Redesigning a nanobody against a strand edge of a DUF402 domain-containing protein

The target was a DUF402 domain-containing protein from Mycobacterium paragordonae, and the binder was a nanobody. The site posed a mixed chemical problem. Its strands offered exposed backbone that a binder loop could pair with, and nonpolar side chains (Val4, Val8, Val9, Leu14, Leu16, Val69) lay close to charged ones (Arg2, Asp5, Glu6, Arg71), with Tyr7 in their midst. A binder had to cover the greasy parts, answer the charges and keep its own backbone in line with the strands.

Both the structures and the binding effects described here were computed from structure-based predictions; none was measured in a laboratory. Residues are numbered sequentially along each chain, not by an antibody scheme.

Target sequence: MRAVDEYVVHPWGLYLARPTPGREQFHYLESWLLPSLGLRATVFHFNPGHERNHDFYLDIGEYTSGRTVWRSEDHYLDIEVRTGGGADLADVDELLDAVHQGLLSQDVAELAIRRAVTAIDGLARNGYDLAAWLTGKGMTLGWHASGAKTIPSQ

Starting nanobody sequence: QVQLQESGGGLVQAGGSLRLSCAASGTISSNNSMGWYRQAPGKERELVASISSSGRAYYADSVKGRFTISRDNAKNTVYLQMNSLKPEDTAVYYCAVLFEDDETGDEIFLYWGQGTQVTVSS

Predicted starting complex, target first:
Amino acid sequence: MRAVDEYVVHPWGLYLARPTPGREQFHYLESWLLPSLGLRATVFHFNPGHERNHDFYLDIGEYTSGRTVWRSEDHYLDIEVRTGGGADLADVDELLDAVHQGLLSQDVAELAIRRAVTAIDGLARNGYDLAAWLTGKGMTLGWHASGAKTIPSQ
Amino acid sequence: QVQLQESGGGLVQAGGSLRLSCAASGTISSNNSMGWYRQAPGKERELVASISSSGRAYYADSVKGRFTISRDNAKNTVYLQMNSLKPEDTAVYYCAVLFEDDETGDEIFLYWGQGTQVTVSS
């Protein structure tokens, strides 16, 4: 089990922040699970030389809240968000391959696509500002103030 | 397994103070975040305060400046000092700790205490 440094639980979402030991690309992550939108929004804290050009990484999936357990199921699609700049949908080919191979039903794939389109539309209407979009939906996201994190980030 | 035991609740007049304690036992370590949540009748359970393994505290806006969370890692115990209590603070207060499953990453486990009643009379 991976220790979590910080967490916040709401009926609408769950935030967690933790170190990522053993990962080459990044040393820390912060995530919000958002069941009603089918999204996990993540801020990666990249190691030097591994920086990416996105502010947020959105995983499309099924996220289920619970009193004692929250569950996630990845549905292949992801969105890279650049605040004020754009949103790039990825892995459509992986989704289609999964449906072709019978790893994912057509109905679940349709839902994943609709959730991705809804997210891109919401972002576009809000200047590609994730916080502005989600605050407008009553889901005010908090993140670490400076991105300063655990001991490994120093 | 993780076991959480809250104590320190009770009846207090508005403007008064209470101190809640949550002792953790079982497979928990001082490296975990711990938090206090509350639930008033007919309302959803809401975060009050949390404290990271490094001691960074996080507070709901409704309690900032009045409540203080702290921890004693030697005792695996977290405390909530509640000052300037208001009738709106009346609720059952729950201690919680959170783990993420490192095998798959598909599950996040929340362990809750049984709760302690706080009642603030006007």

In the starting model, the binder's long CDR3 did most of the work. Asp106, Ile108 and Leu110 paired through their backbones with the target's Ser72, Trp70 and Thr68. Between them, Glu107 formed a salt bridge with the target's Arg71, and Phe109 lay against Val69. Glu100 reached the target's Arg18 and Arg40. From the other loops, Ser33 in CDR1 touched Tyr7 and Arg56 in CDR2 formed a salt bridge with Glu6. This design was the first incumbent.

Step 1 made one swap in CDR3, alanine 96 to tyrosine. The variant was a poorer predicted binder, so the incumbent stayed. Ala96 had held the target's Tyr7 through a backbone hydrogen bond, and the model gave no trustworthy placement for its replacement. A likely reason is size: tyrosine is far bulkier than alanine, and the space beside Tyr7 may not have admitted it.

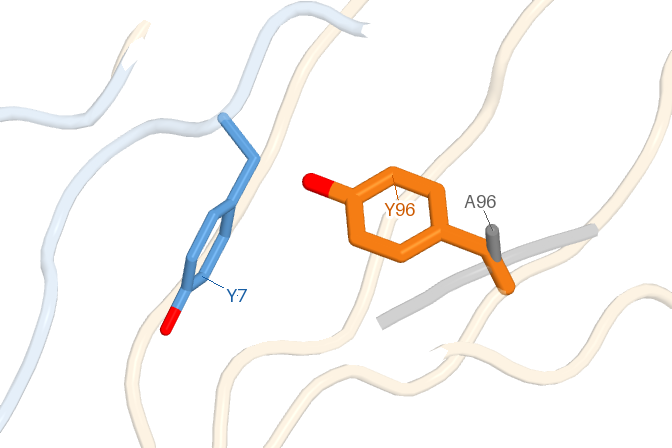
Close-up of alanine 96 to tyrosine with the target's Tyr7; the old side chain is gray, the new one orange and the target's residues blue. Here and below, any dashes link polar atoms that lie close in one sampled model; the text follows the consensus of the predictions, so the two can differ.

Step 2 paired two CDR3 swaps, aspartate 106 to glutamate and phenylalanine 109 to glutamate. Together they were disfavored by the calculation, and neither was kept. Asp106 had paired backbone to backbone with the target's Ser72, while Phe109 had packed on Val69. Neither new contact could be modelled reliably. A charged glutamate is a poor partner for nonpolar Val69, which may have contributed, but the pair does not show which swap did the harm.

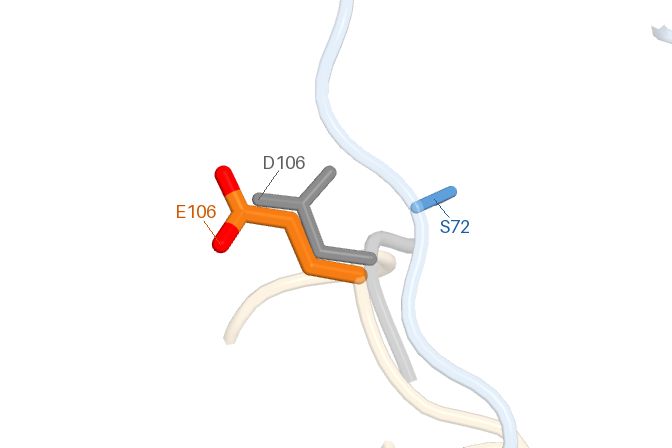
Close-up of aspartate 106 to glutamate, with the target's Ser72.

Step 3 returned to position 106 alone, with aspartate 106 to methionine. Predicted binding was about level with the incumbent, which was retained. Met106 kept the backbone pairing with the target's Ser72, and Glu100 of the binder gained a contact with Leu16. Since a charged side chain and a nonpolar one scored alike here, the backbone probably mattered more than the side chain.

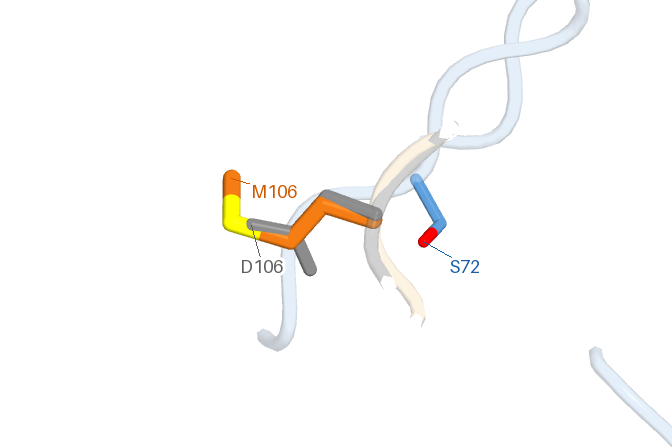
Close-up of aspartate 106 to methionine, with the target's Ser72.

Step 4 changed two CDR2 residues, serine 50 to tyrosine and arginine 56 to serine. The double variant was expected to be a weaker binder than the incumbent, and both swaps were dropped. Ser50 had made only slight contact with the target's Tyr7, whereas Arg56 had formed the salt bridge with Glu6. The new arrangement was not predicted with confidence. The large tyrosine may have been hard to fit at position 50, though the loss of Arg56 cannot be separated from it.

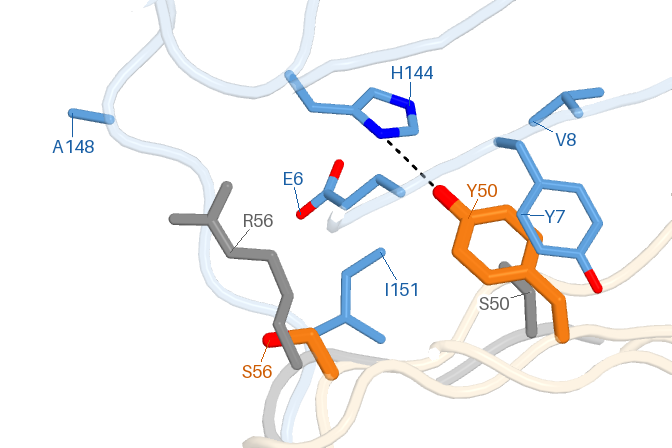
Close-up of serine 50 to tyrosine and arginine 56 to serine, with the target's Glu6, Tyr7, Val8, His144, Ala148 and Ile151.

Step 5 combined phenylalanine 109 to glycine with leucine 110 to arginine, neighbors in CDR3. The calculation predicted weaker binding, and the incumbent was unchanged. Phe109 had covered the target's Val69; Leu110 had packed on Val9 and Thr68 while its backbone paired with Thr68. No dependable contacts were modelled for the replacements. Glycine has no side chain to cover Val69, a plausible part of the loss, but the share due to Arg110 is unknown.

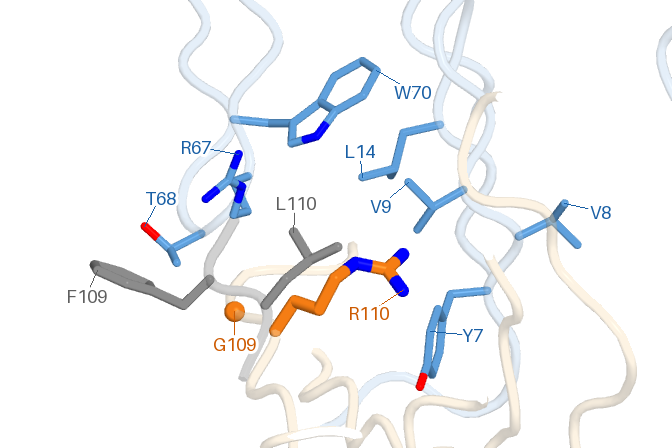
Close-up of leucine 110 to arginine and phenylalanine 109 to glycine, laid onto the earlier design's pose, with the target's Tyr7, Val8, Val9, Leu14, Arg67, Thr68 and Trp70.

Step 6 tried glutamate 100 to phenylalanine in CDR3. This swap was predicted to weaken binding and was not carried forward. Glu100 had formed salt bridges with the target's Arg18 and Arg40 and paired with Arg2 through its backbone. The position of Phe100 remained uncertain in the model. The likeliest explanation is charge: phenylalanine cannot form a salt bridge with arginine.

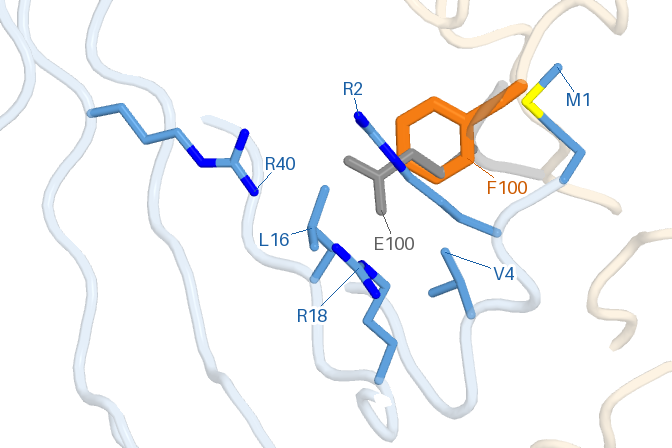
Close-up of glutamate 100 to phenylalanine, with the target's Met1, Arg2, Val4, Leu16, Arg18 and Arg40.

Step 7 took serine 33 to asparagine in CDR1. Against the incumbent, the result was a poorer predicted binder, and serine stayed. The serine side chain had hydrogen-bonded to the backbone of the target's Asp5 and packed on Tyr7. No clear set of contacts emerged for Asn33. Its larger, strongly polar amide may have suited the surface around Tyr7 badly.

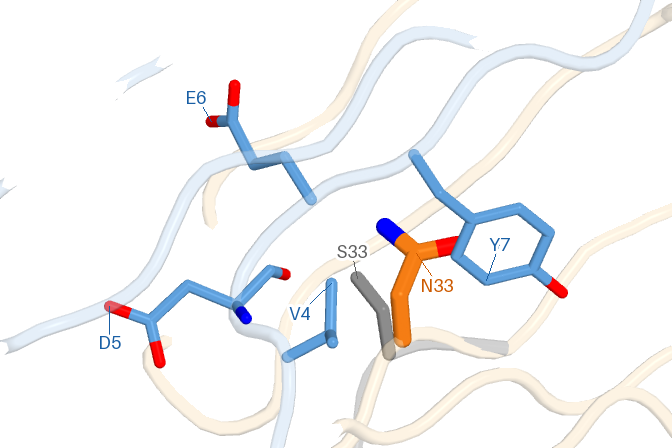
Close-up of serine 33 to asparagine, laid onto the earlier design's pose, with the target's Val4, Asp5, Glu6 and Tyr7.

Step 8 joined two CDR3 swaps, phenylalanine 99 to aspartate and aspartate 106 to tyrosine. The pair was disfavored by the calculation, leaving the incumbent in place. Phe99 had rested on the target's Met1, and Asp106 had supplied its backbone pairing with Ser72. What either replacement touched could not be settled. Charged aspartate is a poor substitute for phenylalanine against nonpolar Met1, a possible cause, but Tyr106 may share the blame.

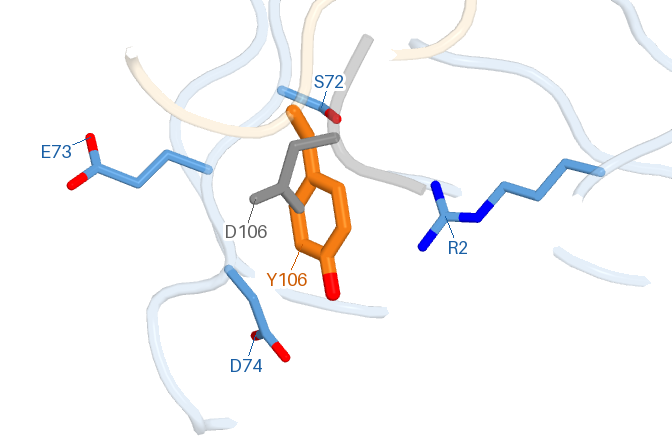
Close-up of aspartate 106 to tyrosine, with the target's Arg2, Ser72, Glu73 and Asp74.

Step 9 put arginine 56 to histidine in CDR2 together with aspartate 106 to asparagine in CDR3. The combination was predicted to strengthen binding, and both swaps entered the new incumbent. Asn106 kept the backbone pairing with the target's Ser72. His56 gave up the salt bridge with Glu6 and only grazed Asp5. Elsewhere, Asn31 gained Met1 and Tyr111 gained Thr68, but Gly35, Leu47 and Leu98 each lost a contact. That balance does not explain the gain, and the two swaps were not tested apart.

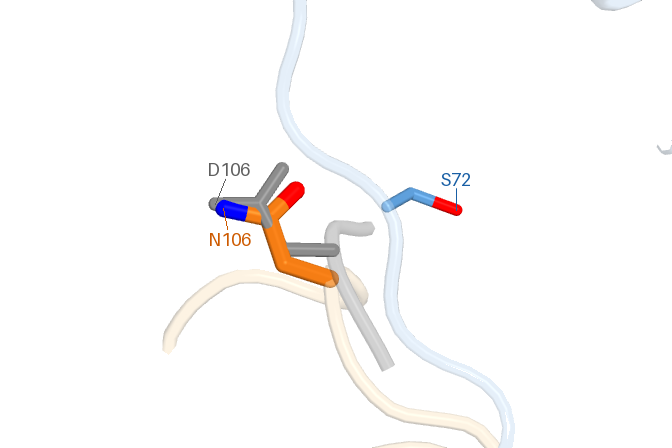
Close-up of aspartate 106 to asparagine, with the target's Ser72.

Step 10 tested phenylalanine 109 to leucine. The variant was expected to be a weaker binder than the new incumbent, so phenylalanine remained. Phe109 packed on the target's Val69, and no reliable contact was modelled for Leu109. Leucine is also nonpolar, so greasiness alone seems not to have been enough; the broader aromatic ring may have covered Val69 better.

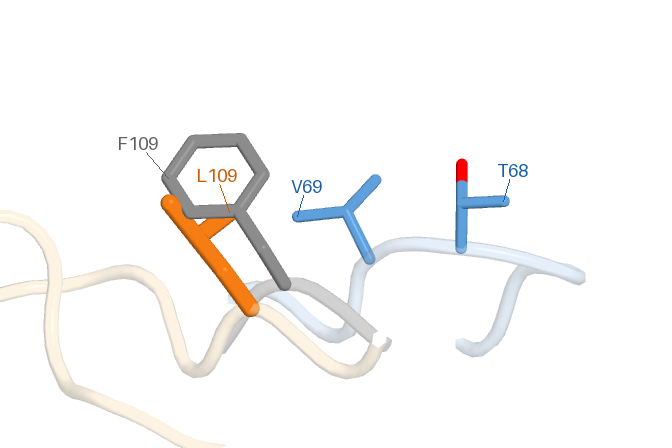
Close-up of phenylalanine 109 to leucine, with the target's Thr68 and Val69.

Step 11 changed tyrosine 58 to leucine in CDR2. The result was a better predicted binder, and Leu58 was carried forward. Tyr58 had packed on the target's Glu6 and Lys149; Leu58 kept only Glu6. Meanwhile, the side chain of Tyr37 gained a hydrogen bond to the backbone of Val9, and Leu47 packed on Val8. The smaller leucine may have allowed these framework contacts to form, which would fit a gain made despite the loss of Lys149.

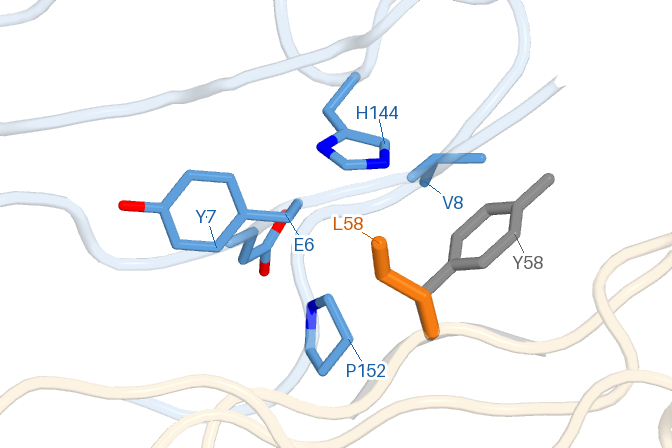
Close-up of tyrosine 58 to leucine, with the old binder laid onto the new pose and the target's Glu6, Tyr7, Val8, His144 and Pro152.

Step 12 swapped asparagine 31 to glutamate in CDR1. Predicted binding fell, and the incumbent kept its asparagine. Asn31 had packed on the target's Ala3, which Glu31 scarcely met. The whole pose shifted: Ser33 gained contacts with Asp5 and Tyr37 with Tyr7, while Ile108 lost Tyr7. A negative charge has little to gain beside nonpolar Ala3, which may be why the swap did not pay.

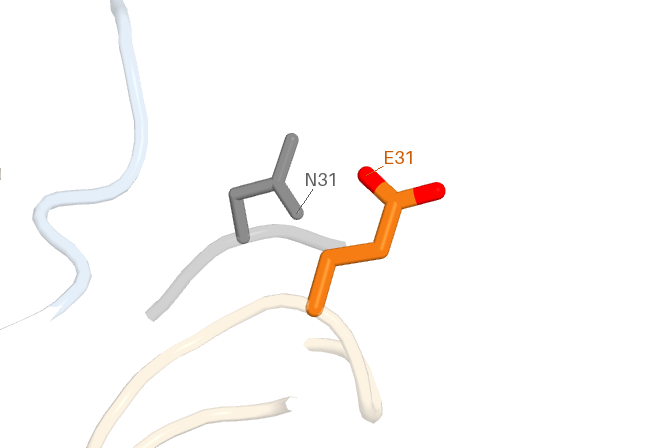
Close-up of asparagine 31 to glutamate, with the old binder laid onto the new pose.

Step 13 examined histidine 56 to asparagine. The calculation gave essentially no change in predicted binding, and histidine was retained. His56 had packed on the target's Gln154, whereas Asn56 formed a hydrogen bond with Asp5. One modest polar contact seems to have replaced another contact of similar worth.

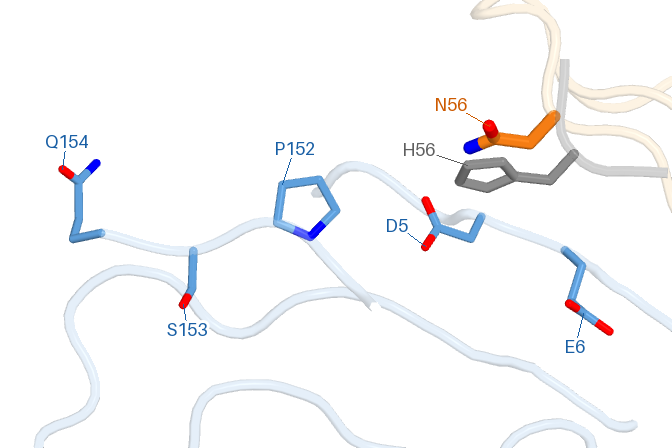
Close-up of histidine 56 to asparagine, with the target's Asp5, Glu6, Pro152, Ser153 and Gln154.

Step 14 took glycine 55 to aspartate in CDR2. It was disfavored by the calculation, and glycine stayed. Neither residue had a steady contact with the target, but the pose moved. Tyr37 exchanged Val9 for Tyr7, Ala96 gained contacts with Tyr7, Glu107 no longer packed on Arg71, and Ile108 lost Tyr7. These mixed changes do not clearly account for the result.

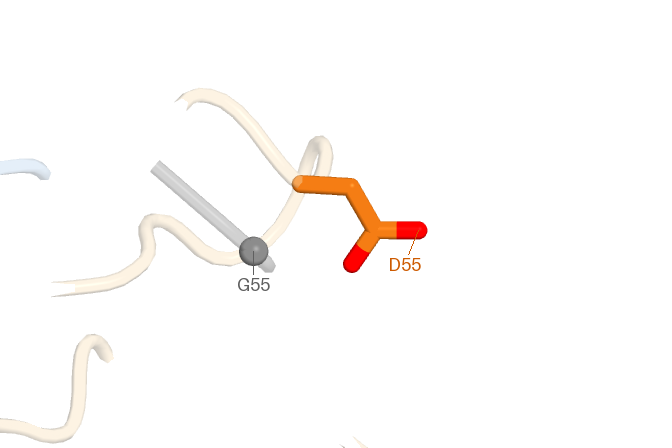
Close-up of glycine 55 to aspartate.

Step 15 changed serine 33 to valine in CDR1. This swap was predicted to strengthen binding by a large margin, and Val33 joined the incumbent. Ser33 had been packing only on the target's Tyr7. Val33 packed on Val4, Glu6 and Tyr7, and His56 gained a hydrogen bond with Glu6. A compact nonpolar side chain probably suited Val4 and Tyr7 better than polar serine did.

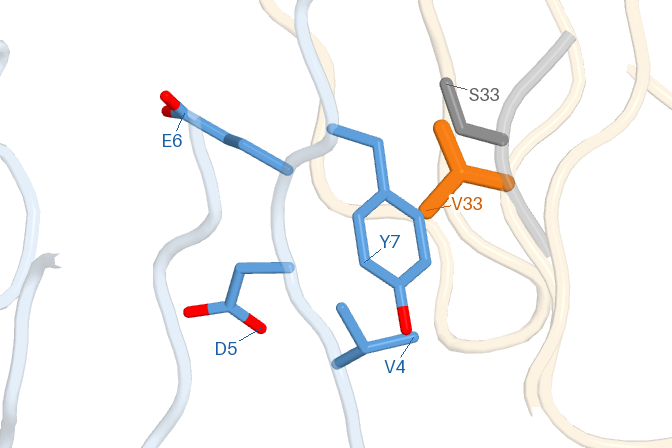
Close-up of serine 33 to valine, with the target's Val4, Asp5, Glu6 and Tyr7.

Step 16 combined histidine 56 to asparagine with threonine 104 to glutamine in CDR3. The pair made a poorer predicted binder, and neither swap was adopted. His56 had touched the target's Asp5 and Glu6; Asn56 kept Asp5 but lost Glu6. Gln104 and Glu103 both gained backbone hydrogen bonds to Arg2, yet these did not rescue the prediction. Losing Glu6 may have mattered, though the effect of Gln104 was not isolated.

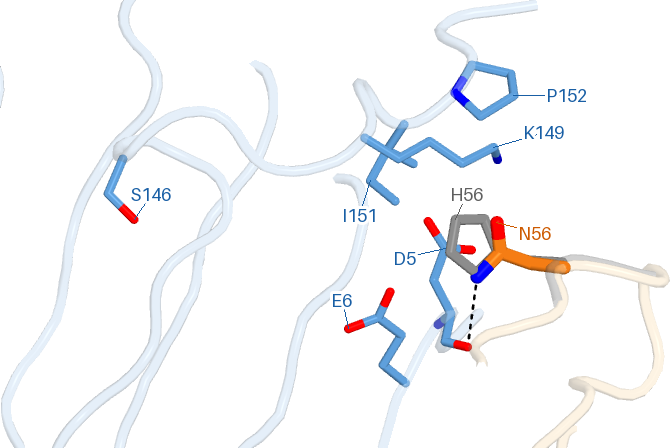
Close-up of histidine 56 to asparagine, with the target's Asp5, Glu6, Ser146, Lys149, Ile151 and Pro152.

Step 17 made the swap leucine 110 to threonine in CDR3. It came out roughly even with the incumbent, which was kept. Thr110 preserved the backbone pairing with the target's Thr68 but lost the packing on Val9, and Asn31 lost Met1. The retained backbone pairing may have offset much of what the smaller, more polar side chain gave up.

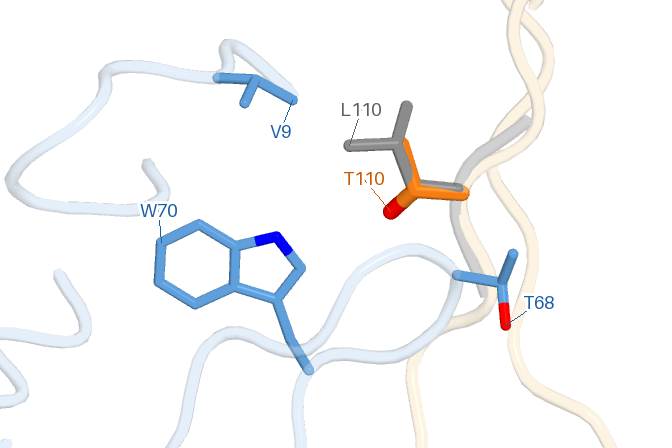
Close-up of leucine 110 to threonine, with the target's Val9, Thr68 and Trp70.

The best design overall was therefore the incumbent from step 15, carrying serine 33 to valine, arginine 56 to histidine, tyrosine 58 to leucine and aspartate 106 to asparagine. It was predicted to bind far more strongly than the starting nanobody.

Final nanobody sequence: QVQLQESGGGLVQAGGSLRLSCAASGTISSNNVMGWYRQAPGKERELVASISSSGHALYADSVKGRFTISRDNAKNTVYLQMNSLKPEDTAVYYCAVLFEDDETGNEIFLYWGQGTQVTVSS

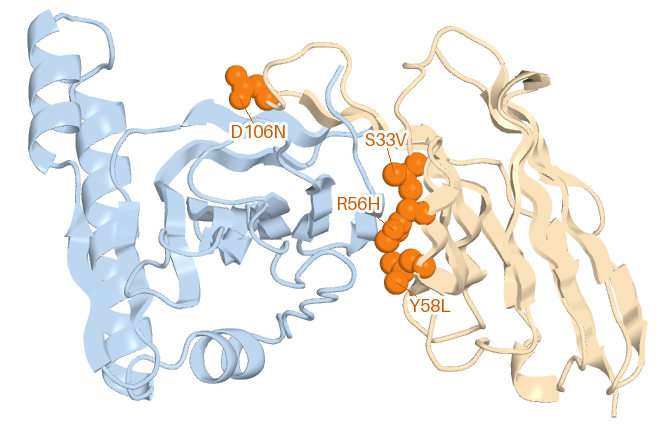
The whole final complex, with the target pale blue, the binder pale orange and the side chains that differ from the start shown as orange spheres.

The predictions favor a binder that lays CDR3 along the target's strand edge, with positions 106, 108 and 110 pairing through their backbones with Ser72, Trp70 and Thr68. At 106 the side chain seemed secondary: methionine matched aspartate, and asparagine served in a favored pair. Glutamate and tyrosine there appeared only in disfavored pairs, so their own effects remain open. Position 110 accepted leucine or threonine about equally; arginine was tried only beside glycine 109.

Position 109 called for phenylalanine over Val69, since leucine alone was disfavored. Position 100 favored glutamate, which faces arginines, over phenylalanine. Glu107 held Arg71 in the final model but was never varied. Position 96 favored small alanine over tyrosine.

The clearest lesson came from position 33, beside Val4 and Tyr7: compact, nonpolar valine was strongly favored over serine, and asparagine was disfavored against serine. At 58, leucine was favored over tyrosine. Histidine at 56 touched Asp5 and Glu6 in the final model, but its value is less certain, because it arrived with Asn106 and asparagine once matched it. The predictions also advise against glutamate at 31 and aspartate at 55, and, more generally, against giving up the aromatic cover on Val69 or the negative charge facing the arginines.